Engineer: The target is ADP-ribosyl cyclase/cyclic ADP-ribose hydrolase from Myrtoideae: MDSGKSSEAGSSGAGGASSATDYEVFLSFRGLDTRQGFTDFLYHDMLDANIRVFLDKEELHVGKEIAGELPKAIEKSRIYVPIFSKGYASSVWCLRELAHMVECWKSKPSEKEIMPIFYDVGSDDVKLKSPLYVGALGEHEKKYGRERREKWEDALQSVSRIRGWELKSQGYVCFH

The starting binder is a nanobody: EVQLVESGGGLVQAGGSLRLSCVASGIDFISARLAWYRQPPGNERDWVATIALVLTGYADSVKGRFTVSRDNAKNTLYLQMNSLEPEDTATYYCWDEKRKIWGQGTLVTVSS

How does it sit?

Analyst: Every structure and outcome here is a computed prediction, not a measurement. Numbering is sequential along each chain, with no antibody scheme. The binder's CDR2 lays L53, V54 and L55 across a mostly hydrophobic target patch that includes L42, M46, I79, M115, I117 and W165. Around it, binder D28, E97 and K98 form salt bridges with target R78, R163 and E113, respectively.

Engineer: What happens with A52S, L55F and K98N?

Analyst: Binder A52 rests on target W165, L55 lies against L42, I117 and W165, and K98 pairs with E113. This mutant underperforms in silico, so the starting design remains the template, our best so far. The pose shifts, S52 only grazes W165, F55 keeps W165 alone, and N98 has no steady partner. Lost packing and charge pairing could both contribute.

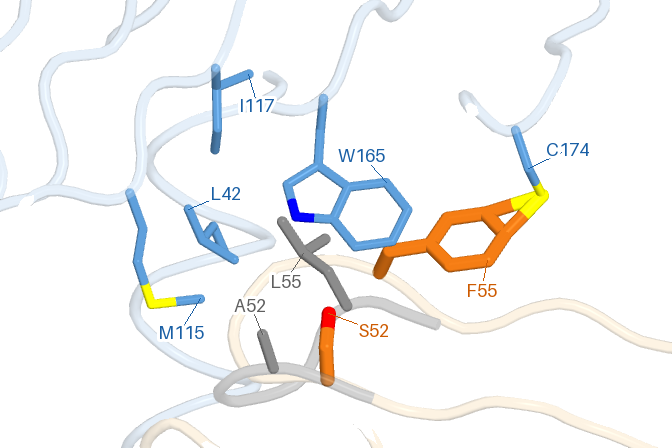
L55F and A52S near target L42, I117 and W165, with old side chains gray, new ones orange and target residues blue. Throughout, dashed lines are the polar contacts of just the one model drawn; the text counts only contacts that most of the models share.

Engineer: How about S31I, L55W and K98R?

Analyst: Binder S31 touches target I79, while L55 and K98 have the contacts just described. The mutant underperforms the template by a wide margin, and no reliable pose emerges. Tryptophan may be too bulky at 55, but the replacements cannot be separated.

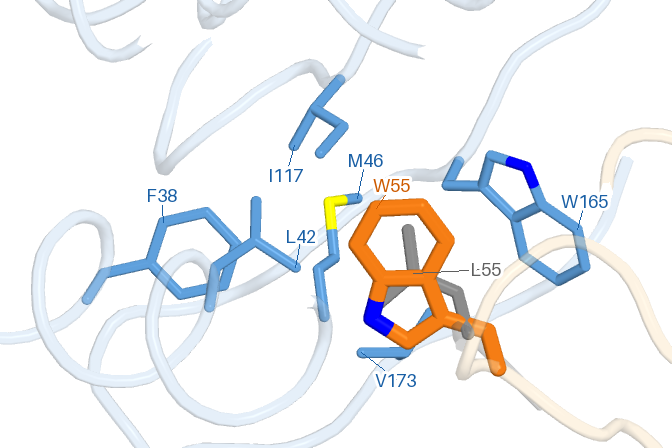
L55W among target L42, M46, I117 and W165.

Engineer: And R33Y, L55R and E97D?

Analyst: Binder R33 hydrogen-bonds to the backbone of target R163, E97 pairs with its side chain, and L55 sits on the hydrophobic patch. In silico this mutant underperforms heavily. Its placement is uncertain, though a charge on that patch and a shorter acid at 97 are both plausible costs.

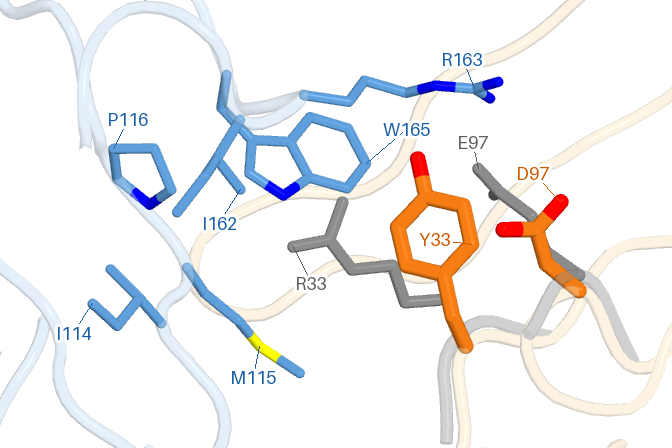
R33Y and E97D near target M115, R163 and W165, with the mutant laid onto the template's pose.

Engineer: What does T56I do alone?

Analyst: Binder T56 only brushes target W165. The mutant performs about level with the template and is not kept. I56 skims W165 and V173, probably too lightly for the added hydrophobicity to matter.

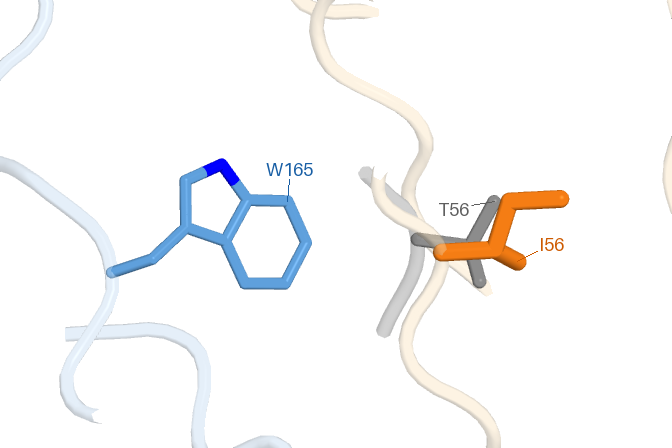
T56I beside target W165.

Engineer: Suppose T56I comes with G57S and K98R.

Analyst: Binder T56 and G57 graze target W165, and K98 pairs with E113. The prediction is essentially unchanged, so the template stays. I56 brushes C174 and S57 brushes W165. R98 preserves the salt bridge and adds a hydrogen bond to the backbone of target P109, with no evident net benefit.

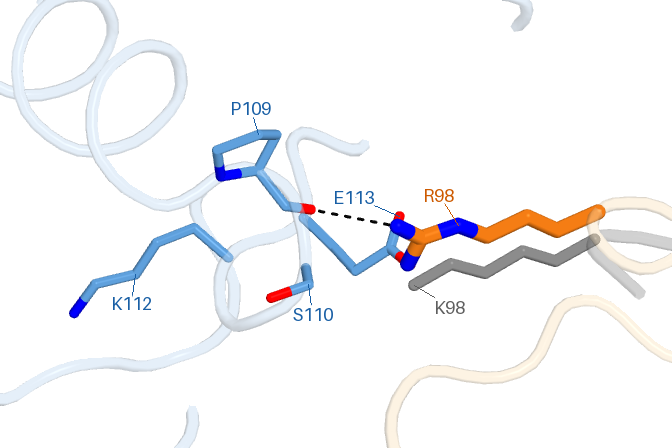
K98R near target P109, K112 and E113.

Engineer: What about S31N?

Analyst: Binder S31 lies against target I79. The replacement underperforms in silico. N31 still touches I79, while binder R33 gains a salt bridge to E113, A52 reaches M115, and T50 trades W165 for F175. These contacts do not clearly explain the decline.

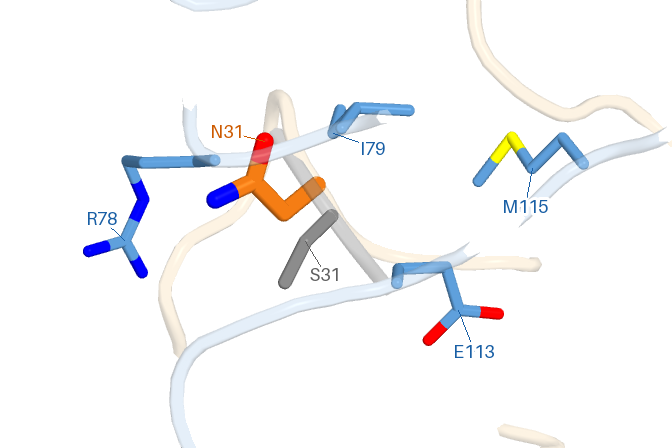
S31N near target R78, I79 and E113.

Engineer: How do D28S, A32P and R33Y fare?

Analyst: Binder D28 pairs with target R78, A32 has no steady partner, and R33 bonds to the R163 backbone. This mutant outperforms the template in silico and takes its place. In a shifted pose, P32 meets target I79 and E113, and Y33 adds packing against M115 and W165 while keeping the backbone bond. The salt bridge at 28 goes and binder S31 leaves I79, but F29 reaches target R78, A52 meets M115, and framework D71 hydrogen-bonds to N50. Broader packing may outweigh the losses, though no single replacement can take the credit.

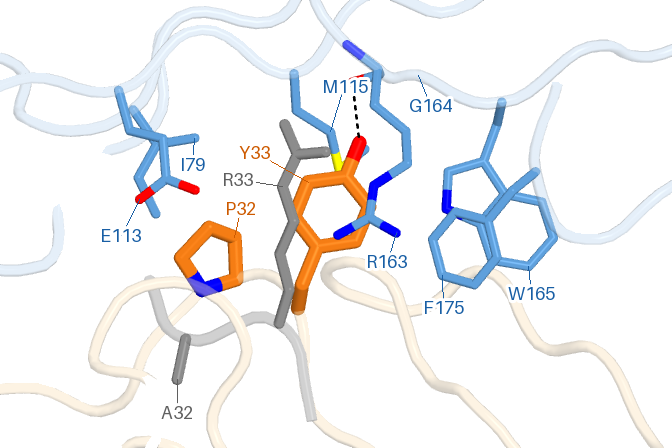
R33Y and A32P with target I79, E113, M115, R163 and W165.

Engineer: From that template, what about F29W, A52F and K98Y?

Analyst: Binder F29 leans on target R78, A52 contacts M115 and W165, and K98 now just grazes K112 and E113. The mutant underperforms sharply. The binder shifts, taking W29 to target E24 and Y98 to R78 and I79. F52 spreads over V81, M115, I117 and W165, while binder L53 loses V25 and M115, and Y33 loses W165. The ring at 52 may gain its contacts by displacing its neighbours.

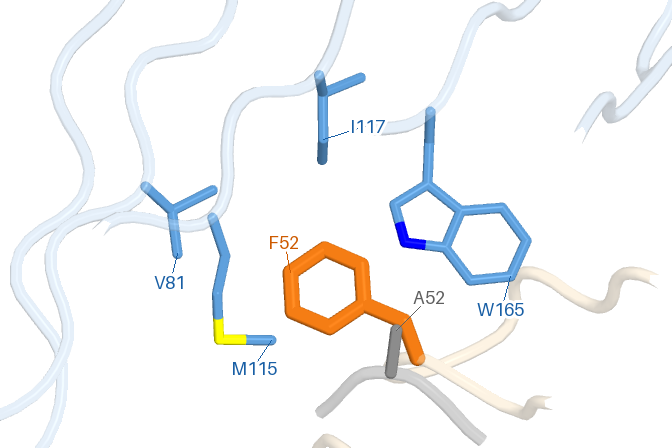
A52F among target V81, M115, I117 and W165.

Engineer: And F29Y by itself?

Analyst: Binder F29 rests against target R78. In silico the mutant outperforms the template, so Y29 is carried forward. Its ring stays on R78, binder D71 adds packing against N50, and A52 loses M115. A hydroxyl may suit this polar edge, although no new hydrogen bond appears to explain the gain.

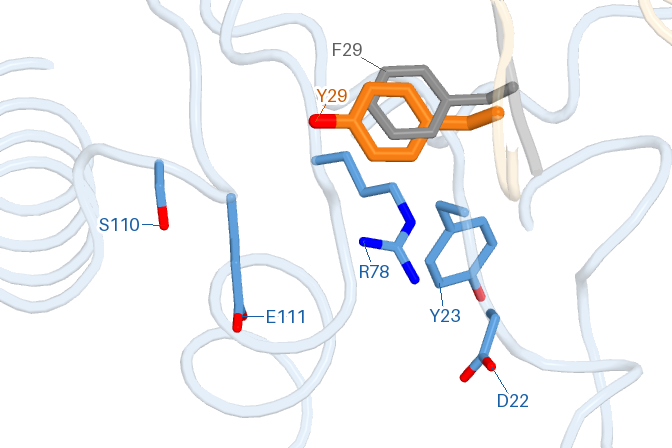
F29Y near target D22, Y23 and R78.

Engineer: What comes of Y33R, G57S and K98N?

Analyst: In this template, binder Y33 contacts target M115, G57 has no stable contact, and K98 lies against E113. The mutant outperforms it in silico and becomes the template. The restored R33 keeps M115 and forms a salt bridge with E113, despite sitting near the positive R163. S57 meets W165 and N98 hydrogen-bonds to E113. Binder P32 trades E113 for M115, and L55 loses L42. The polar pairing around E113 may help, but the replacements are only judged together.

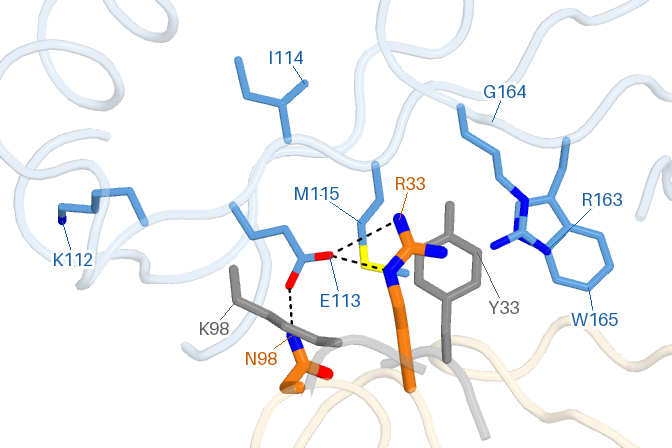
Y33R and K98N near target E113, M115 and R163.

Engineer: How about I27Q, A52M and L53W?

Analyst: Binder I27 has no steady partner, A52 touches target W165, and L53 nestles among V25, M46, I79 and M115. This mutant greatly underperforms and cannot be placed reliably. Enlarging adjacent residues at the centre of the interface probably crowds it.

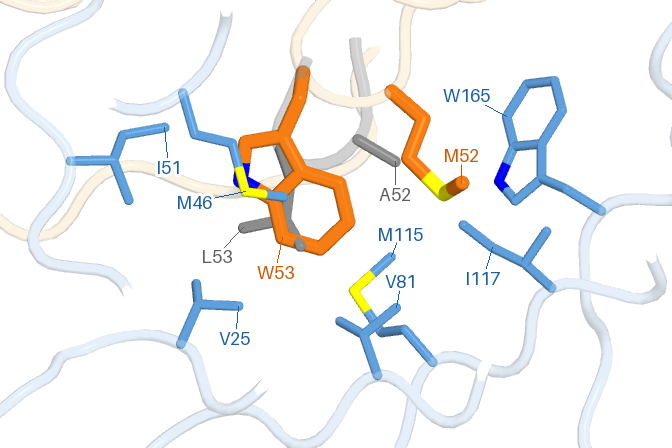
L53W and A52M near target V25, M46, M115 and W165.

Engineer: What of A52L, L55R and N98S?

Analyst: Binder A52 and L55 share target W165, L55 also touches I117, and N98 bonds to E113. The mutant underperforms severely in silico, without a dependable pose. Both mutants carrying R55 fare this way, suggesting that charge is unwelcome there, though neither isolates it.

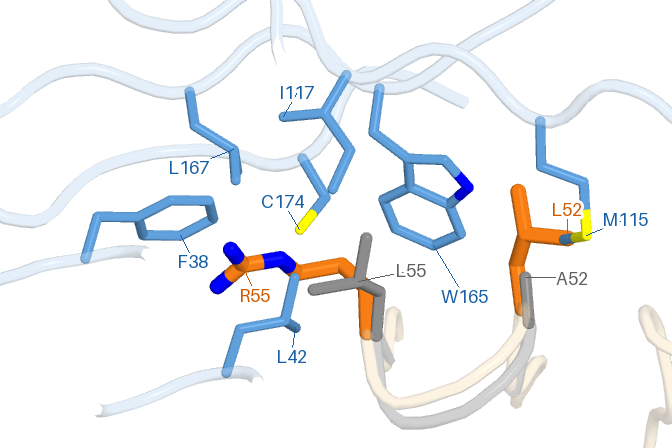
L55R and A52L near target L42, I117 and W165, with the mutant superimposed on the template's pose.

Engineer: What does L55F do on its own?

Analyst: Binder L55 sits against target I117 and W165. The mutant roughly matches the template, which keeps its leucine. F55 holds both contacts and adds L42, but binder L53 loses V25 and S57 loses W165. The gain and losses may cancel.

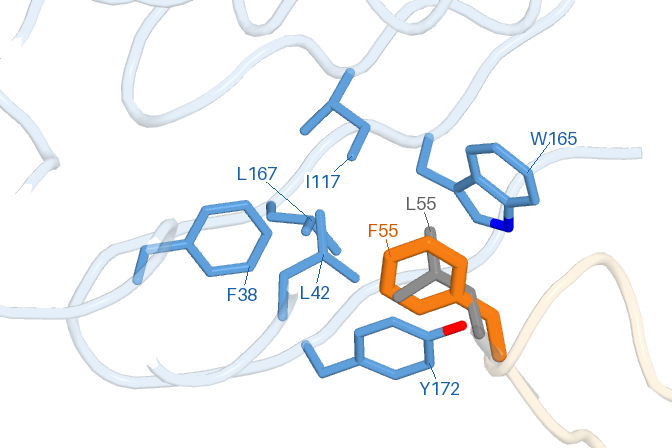
L55F among target L42, I117 and W165.

Engineer: And P32M?

Analyst: Binder P32 contacts target I79 and M115. Methionine underperforms it in silico. M32 keeps both partners and adds E113, and binder L55 regains L42, but R33 loses its E113 salt bridge and its M115 packing. The compact, rigid proline may position R33 better or leave it more room.

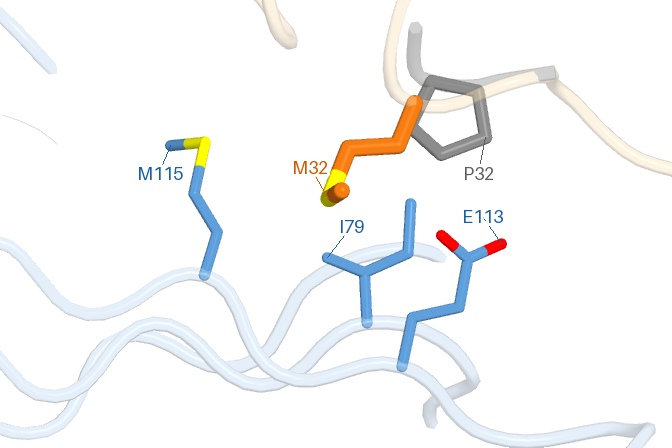
P32M with target I79, E113 and M115.

Engineer: How does L53F compare?

Analyst: Binder L53 fits among target V25, M46, I79 and M115. This lone replacement underperforms by a large margin, leaving no trustworthy pose. Phenylalanine is also hydrophobic, so the likely problem is shape: a broad, flat ring may not fit where branched leucine does.

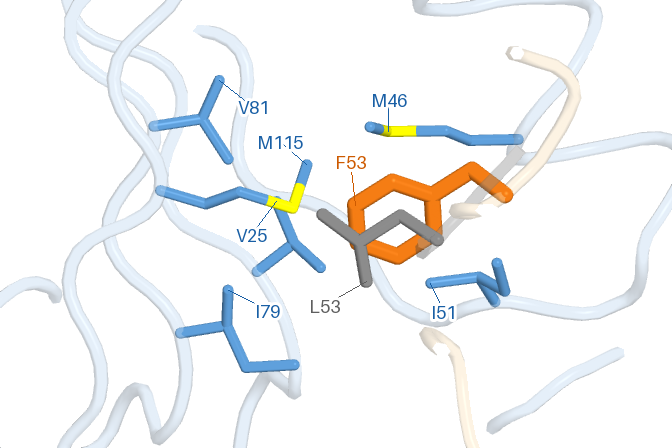
L53F among target V25, M46, I79 and M115.

Engineer: What about I27L, T56E and S57G?

Analyst: Binder I27 makes no lasting contact, T56 grazes target W165, and S57 rests on it. In silico the mutant underperforms heavily. L27 remains unengaged, and E56 and G57 only brush W165. As the pose shifts, binder R33 gains bonds to the target backbone and A52 reaches M115, but P32 loses M115, and D71 and N72 lose hydrogen bonds to N50 and E24. A charge near W165 or a looser loop could be responsible.

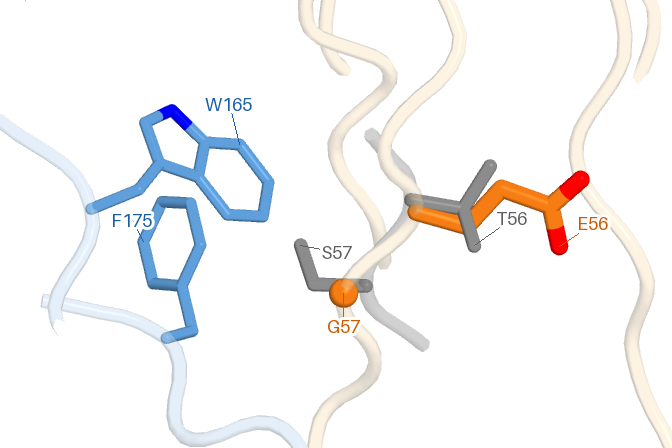
T56E and S57G near target W165 and F175.

Engineer: And T56S?

Analyst: Binder T56 has only glancing contact with target W165. The mutant comes out about even and is not adopted. S56 skims W165 and V173, so threonine's methyl group seems to contribute little.

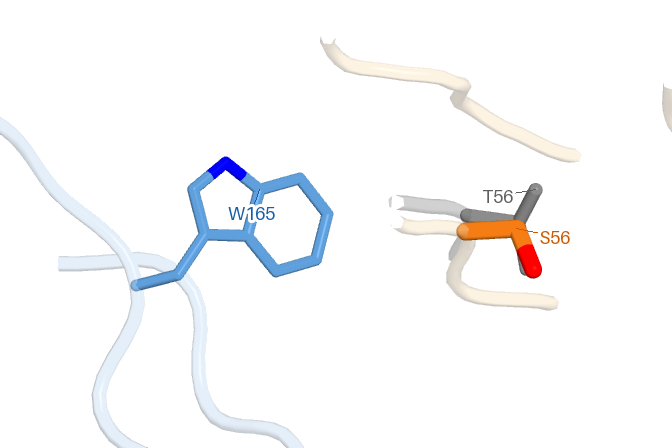
T56S beside target W165.

Engineer: What happens with G26L, R33H and L53M?

Analyst: Binder G26 has no steady partner, R33 engages target E113 and M115, and L53 contacts V25, M46, I79 and M115. The mutant strongly underperforms in silico. In a shifted pose, L26 stays unengaged, H33 touches M115 and F175 without the salt bridge, and M53 trades V25 and I79 for L42 and V81. Some packing appears elsewhere, but binder Y29, P32 and V54 lose contacts. Altering both a charge pair and a hydrophobic anchor may let the binder slide.

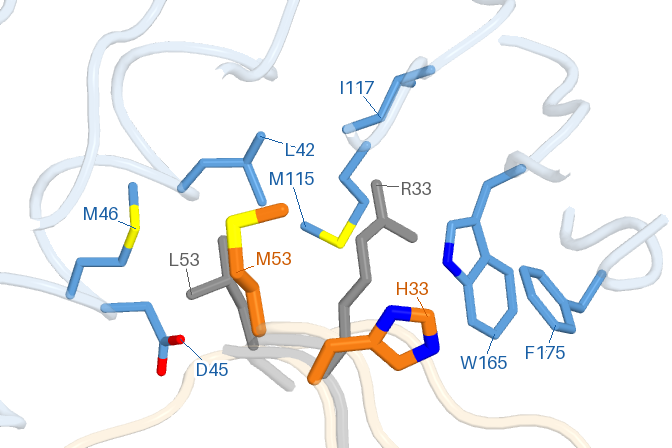
L53M and R33H near target L42, M46, M115 and F175, with the template laid onto the new pose.

Engineer: Which design is best overall?

Analyst: The template carrying D28S, F29Y, A32P, G57S and K98N, which far outperforms the start in silico and has a confidently predicted interface: EVQLVESGGGLVQAGGSLRLSCVASGISYISPRLAWYRQPPGNERDWVATIALVLTSYADSVKGRFTVSRDNAKNTLYLQMNSLEPEDTATYYCWDENRKIWGQGTLVTVSS

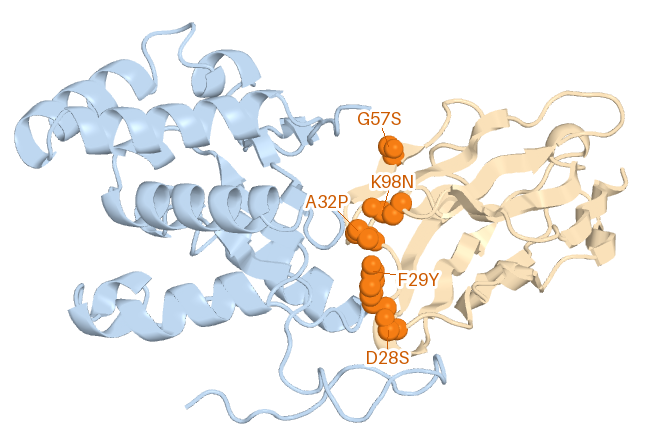
The final complex, with the target pale blue, the binder pale orange and side chains that differ from the start as orange spheres.

Engineer: What does this target want from a binder?

Analyst: The predictions favor a hydrophobic CDR2 core of modest-sized side chains: leucine at 53 among target V25, M46, I79 and M115, valine at 54 against D45 and M46, alanine at 52 on W165, and leucine or phenylalanine at 55 against I117 and W165. In CDR1 they favor tyrosine at 29 on target R78 and proline at 32 on I79 and M115.

Polar contacts surround that core. Binder R33 and N98 engage target E113, S57 rests on W165, E97 pairs with R163, and framework D71 and N72 bond to N50, E24 and A49, though their individual contributions are unresolved. Binder position 56 tolerates serine or isoleucine.

The predictions disfavor an aromatic ring at 53, methionine at 32 and asparagine at 31. Less certainly, since these come only in combinations, they also argue against bulk at 52, arginine or tryptophan at 55, and glutamate at 56.